# Fitting a nanobody to a leucine-rich repeat protein

Oily and charged side chains lie close together at this site on a leucine-rich repeat protein from Bacteroides. Its helices present leucine, methionine and isoleucine, while the adjoining strands and loops mix nonpolar groups with lysine, arginine and glutamate. A binder must cover the hydrocarbon without stranding charges away from water.

The binder is a 124-residue nanobody (VHH), numbered sequentially rather than by an antibody scheme. All structures and binding outcomes here are computed, with no experimental affinities behind them.

Target: MYITETGTIGSCAFSNCTNLESIHIADRWNTVTFIMDYAFENCVKLSSITIPACSKVWGEAFVGCIGMKEIHLKWGYLNSSDLGFLYRLNKDCKIFIPRGHLGTYMKYWTDIDRLVEE

Starting binder: QVQLQESGGGLVQAGGSLKLSCTASGLIFSDYSMGWFRQIARKKREFVASISASRGITNYLDSVKGRFIISRDDAKNTLYLQMNSLKPEDTAVYYCAAVPTPGSSRRTPYTSYWGQGTQVTVSS

The two are predicted to dock like this:
Amino acid sequence: MYITETGTIGSCAFSNCTNLESIHIADRWNTVTFIMDYAFENCVKLSSITIPACSKVWGEAFVGCIGMKEIHLKWGYLNSSDLGFLYRLNKDCKIFIPRGHLGTYMKYWTDIDRLVEE
Amino acid sequence: QVQLQESGGGLVQAGGSLKLSCTASGLIFSDYSMGWFRQIARKKREFVASISASRGITNYLDSVKGRFIISRDDAKNTLYLQMNSLKPEDTAVYYCAAVPTPGSSRRTPYTSYWGQGTQVTVSS
């Protein structure tokens, strides 16, 4: 199990890390964590990840994450473009959203079969 | 069998009011955050309002804020939408939705549910 703290996960940072099973991305209180395109490309054993509250995820960040079952979002604020990366994940991947923020997400994401409020 | 059944739709003149109800069966109602969606003819279903399972936190589509009031009665397994100052643009089929919010001591399936819909028609 690999755990890392970073403010930016650059393009291809964990590309083809096919044995990566878990990663911890630390919350940062006064800066934005960026998860760039292909950062987790083909992380086929990565089944769950938590996206920190102050972050932005590029649309191709998780391409090839065929084993992803759970995405845990901490975002209390978002716009329509922020959810684009979720379309690259399998339909059975559940999207966990912060308690009390269901309406925030449902404005932009109508596939409620994938949503779980935590 | 989980069922969500909407009622209270109908024909109303612009400026009027309606109260929709959604009664849930076959689920632990307090484990679900609830929402209302609407579908205007030939358009995609759009979010209207939501209310969280535990704290009653509400969210609204901007165009309905101040006119619509969502509420829930967990003892009756019922979700409500009070719709005031109705406009012709509010004409739609209104759908109830349930999204799982698992409690720490409960095992709620990660399955969401839709109701069958109730027609609201606002005449000018």

Each design is compared with the parent, the best binder up to that point.

## I57Y

Binder I57, in CDR2, rests against target loop residue G100. In the I57Y variant, predicted binding is about as strong as in the parent. Tyrosine touches the same glycine and finds no further partner, so its extra bulk seems to add little. The parent keeps isoleucine.

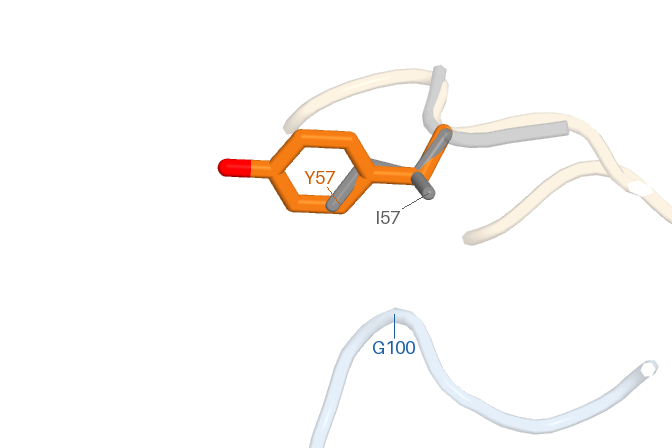
I57Y beside target G100, with the old side chain gray, the new one orange and target residues blue. Here and below, any dashes link polar atoms that lie close in one sampled model; the description keeps to bonds found in a majority of the models.

## Y110L

Binder Y110, in CDR3, lies against target strand residues K94, F96 and V116, and its backbone hydrogen-bonds to K94. Y110L probably leaves the binder holding the target about as tightly, by prediction. Leucine retains the backbone bond and the F96 and V116 contacts, but no longer leans on K94. An aliphatic group appears to serve as well as a ring, and tyrosine stays.

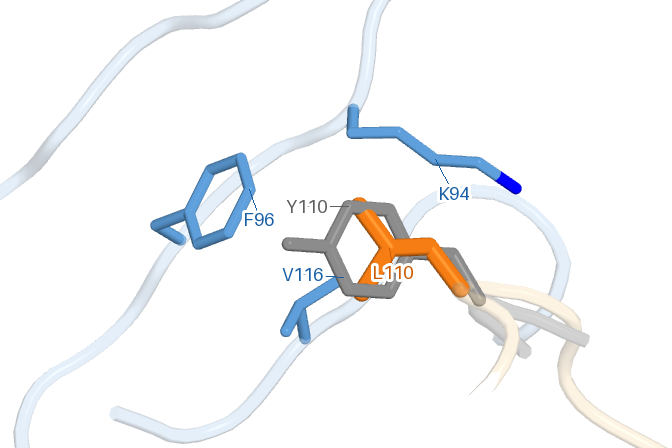
Y110L with target K94, F96 and V116.

## S52F

Binder S52, in CDR2, only grazes target G100. Introducing S52F sharply lowers predicted affinity. No reliable binding geometry emerges, perhaps because a phenyl ring needs more room than this position offers. The edit is dropped.

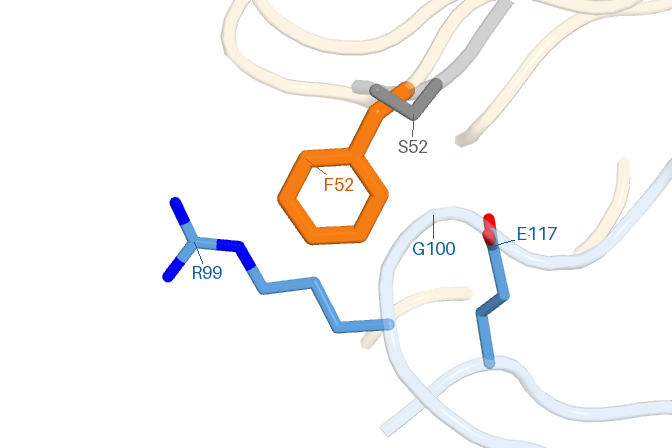
S52F with target R99, G100 and E117.

## S112K

Binder S112, in CDR3, touches target I112 and hydrogen-bonds to its backbone. With S112K, predicted binding is greatly diminished, and the binder's placement becomes uncertain. A long, charged lysine probably cannot reproduce serine's short-range bond beside a nonpolar residue. Serine is retained.

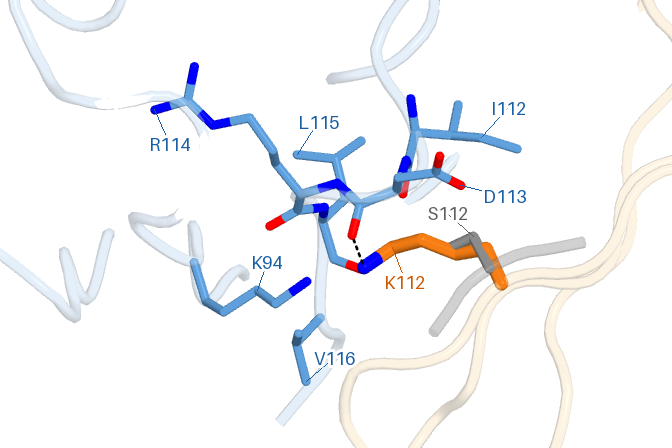
S112K with target K94, I112, D113, R114, L115 and V116.

## Y110E

This design replaces the binder tyrosine that covers target K94, F96 and V116 with glutamate. For Y110E, the direction of predicted binding is steeply downward, with no dependable model of the complex. Although K94 offers a possible countercharge, burying a carboxylate against F96 and V116 probably costs too much. The parent is unchanged.

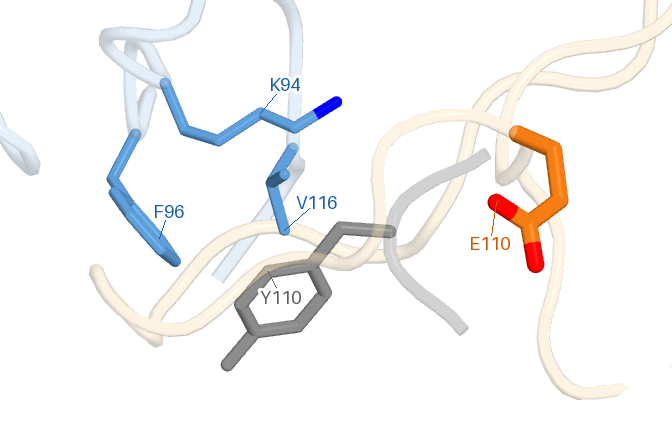
Y110E laid onto the earlier design's pose, with target K94, F96 and V116.

## S50D

Binder S50, in CDR2, makes only glancing contact with target helix residues L102, G103 and M106. The S50D variant is predicted to engage the target about as strongly as the parent does. Aspartate sits against L102 and M106 and hydrogen-bonds to the G103 backbone, while binder T101 loses its bond to target E117. Gain and loss may cancel, and the edit is not kept.

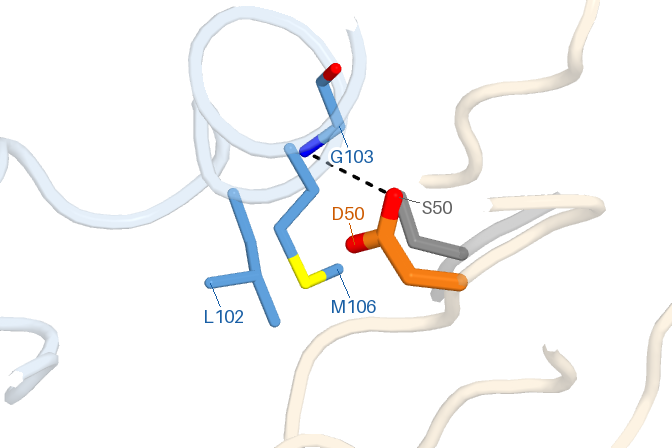
S50D with target L102, G103 and M106.

## V99Y

Binder V99, in CDR3, nestles among target L102, I112 and L115. In the V99Y variant, the computed association is far weaker than in the parent, and no convincing arrangement is found. The nonpolar cluster probably fits valine too closely to admit a phenol ring. Valine stays.

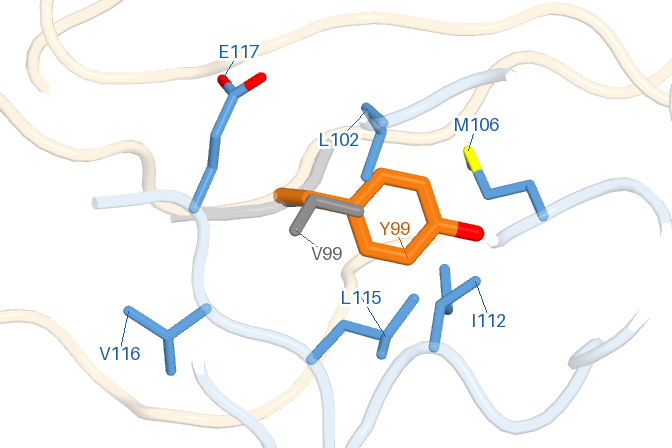
V99Y laid onto the earlier design's pose, with target L102, M106, I112, L115, V116 and E117.

## Y110Q

Here neutral glutamine replaces binder Y110, the cover for target K94, F96 and V116. Y110Q is expected to leave the binder holding the target much less tightly, with no settled orientation, and is discarded. Since leucine is tolerated while glutamate and glutamine are not, the difficulty seems to be polarity against F96 and V116, rather than charge alone.

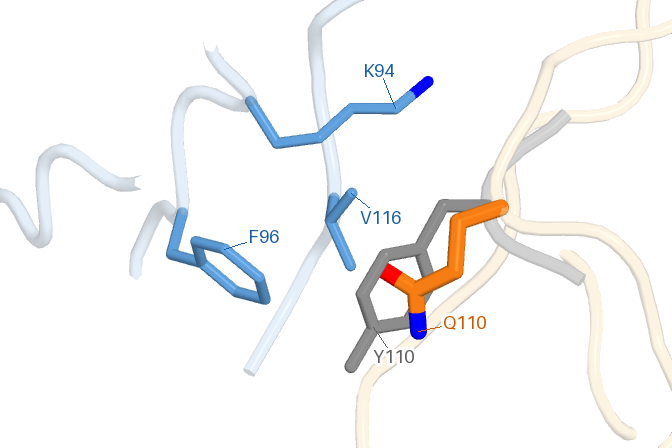
Y110Q with target K94, F96 and V116.

## V99W

Tryptophan now takes the place of binder V99 amid target L102, I112 and L115. Introducing V99W greatly lowers predicted affinity, and the complex cannot be modelled with confidence. Both aromatic replacements fare poorly, suggesting that hydrophobicity cannot make up for excess size here. Valine remains.

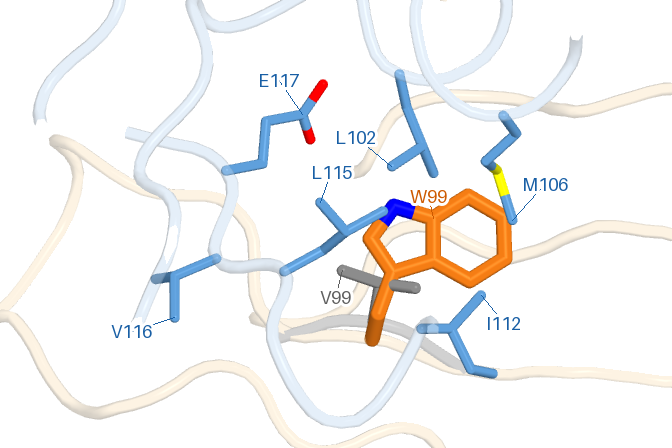
V99W laid onto the earlier design's pose, with target L102, M106, I112, L115, V116 and E117.

## T101I

Binder T101, in CDR3, lies against target R99 and E117 and hydrogen-bonds to the latter. With T101I, predicted binding is roughly preserved. Isoleucine touches both residues but cannot form that bond, and the backbone of binder P102 loses its bond to target R99. The threonine hydroxyl appears dispensable, perhaps offset by added nonpolar contact. The parent stands.

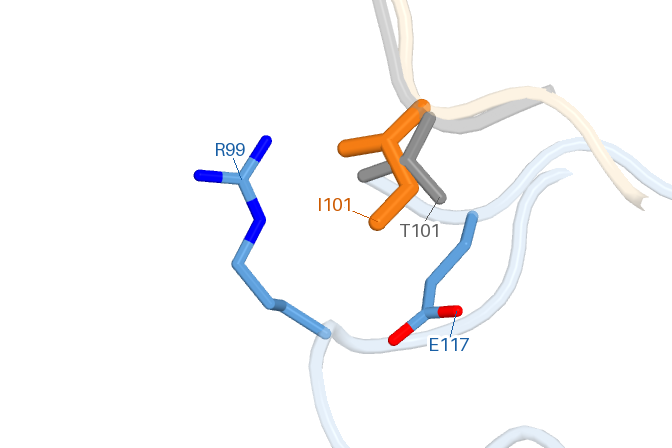
T101I with target R99 and E117.

## S33Y

Binder S33, in CDR1, hydrogen-bonds to target E117. For S33Y, predicted binding moves sharply downward, and no trustworthy complex results. Tyrosine also has a hydroxyl, but carries it much farther from the backbone, probably overshooting the carboxylate and crowding the interface. The edit is set aside.

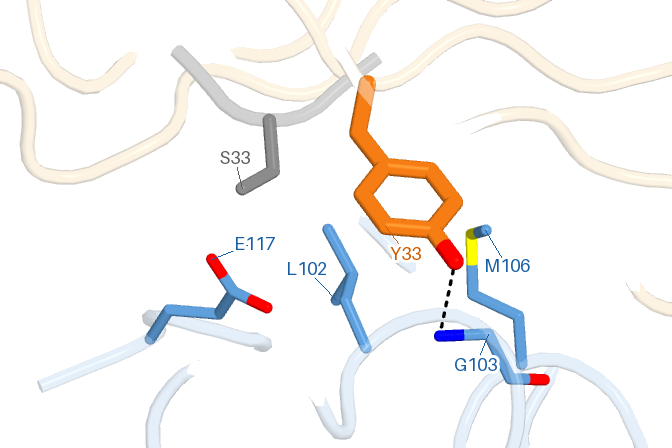
S33Y with target L102, G103, M106 and E117.

## S33N

Asparagine next replaces binder S33, the hydrogen-bond partner of target E117. The S33N variant is predicted to engage the target far less strongly than the parent does, with its position left in doubt. Even a modestly larger hydrogen-bond donor is not accommodated, which suggests that serine's short reach matters. Serine stays.

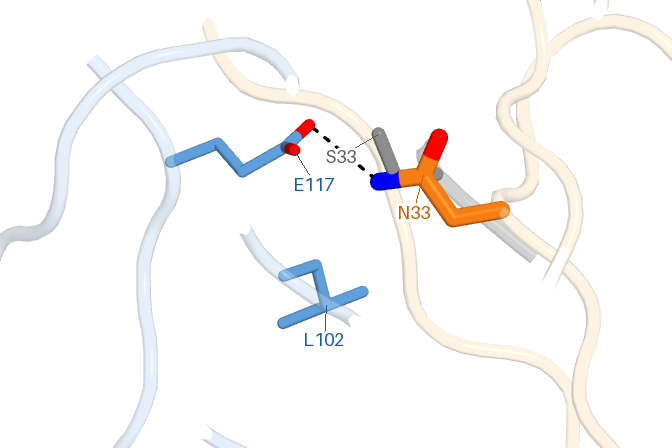
S33N with target L102 and E117.

## T101F

Phenylalanine replaces binder T101, which touches target R99 and hydrogen-bonds to target E117. In the T101F variant, predicted binding is far stronger than in the parent. The ring lies against target R99, E117 and E118. Binder S52 gains a hydrogen bond to E117 and binder S54 meets R99, although the backbone bond from binder P102 to R99 is lost.

A broad, flat ring may cover the hydrocarbon stems of these charged residues better than isoleucine does, while binder S52 takes over as a partner for the carboxylate. T101F becomes the parent.

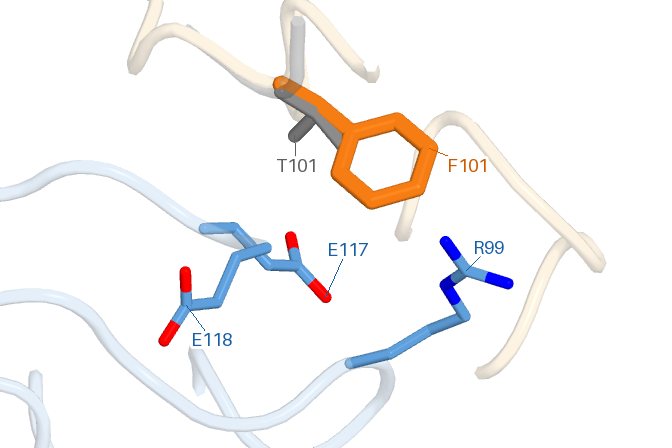
T101F with target R99, E117 and E118.

## P102R

In the new parent, binder P102 of CDR3 touches target V116. P102R is predicted to leave the binder holding the target more tightly. Arginine lies along target E118 and forms a salt bridge with it, while the V116 contact and binder F101's contact with E118 disappear. Unlike proline, arginine has a backbone NH, and it makes a main-chain hydrogen bond with target E117. Charge pairing and backbone pairing may both help, but this design cannot separate them. T101F+P102R becomes the parent.

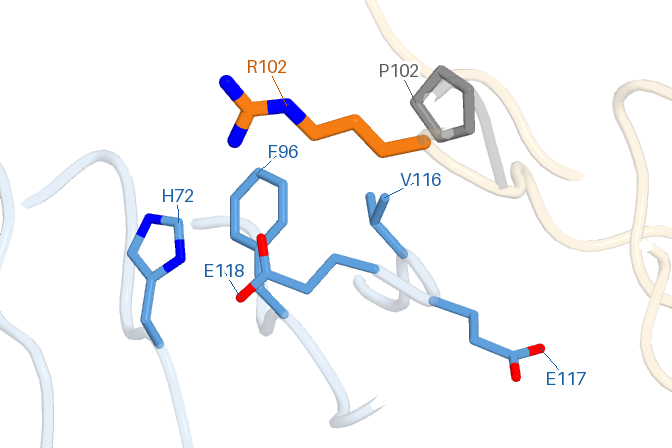
P102R with target H72, F96, V116, E117 and E118.

## A98F

Binder A98, at the base of CDR3, just brushes target I112. Introducing A98F markedly lowers predicted affinity. The ring makes no consistent contact with the target, yet the interface shifts around it. Binder F37, F47 and S52 lose their links to target T110, K107 and E117, respectively, while binder D31, V99 and S112 gain links to target R99, E117 and D113. The bulk may displace the loop, though the contacts alone do not explain so large a decline. Alanine stays.

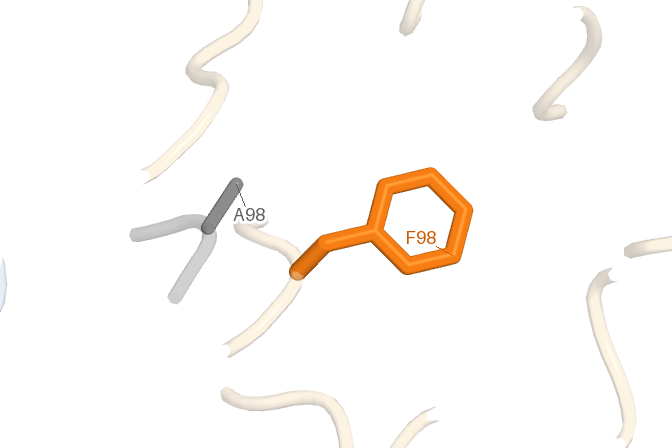
A98F, with no target residue close enough to be drawn.

## What the predictions favor

The best design overall is T101F+P102R, with a confidently modelled interface and predicted binding far stronger than that of the starting binder.

Final binder: QVQLQESGGGLVQAGGSLKLSCTASGLIFSDYSMGWFRQIARKKREFVASISASRGITNYLDSVKGRFIISRDDAKNTLYLQMNSLKPEDTAVYYCAAVPFRGSSRRTPYTSYWGQGTQVTVSS

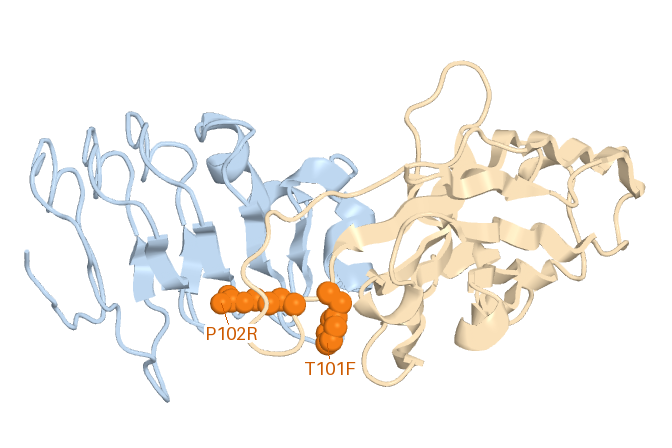
The whole final complex, with the target pale blue, the binder pale orange and side chains that differ from the start as orange spheres.

On the nonpolar surface, the predictions favor compact binder V99 among target L102, M106, I112 and L115, and tyrosine or leucine at binder position 110 over target F96 and V116. Binder framework residues F37, F47 and W114 add cover along the target helices, though no edit tests them.

At the charged end, they favor phenylalanine at binder position 101 against target R99 and E117, and arginine at binder position 102 paired with target E118. Target E117 is held by the short hydroxyls of binder S33 and S52 and the backbones of binder P100 and R102. Binder S112 supplies another small polar contact, to the backbone of target I112.

Binder positions 50 and 57 show some latitude. The changes to avoid are larger side chains at binder positions 33, 52, 98, 99 and 112, and glutamate or glutamine at binder position 110.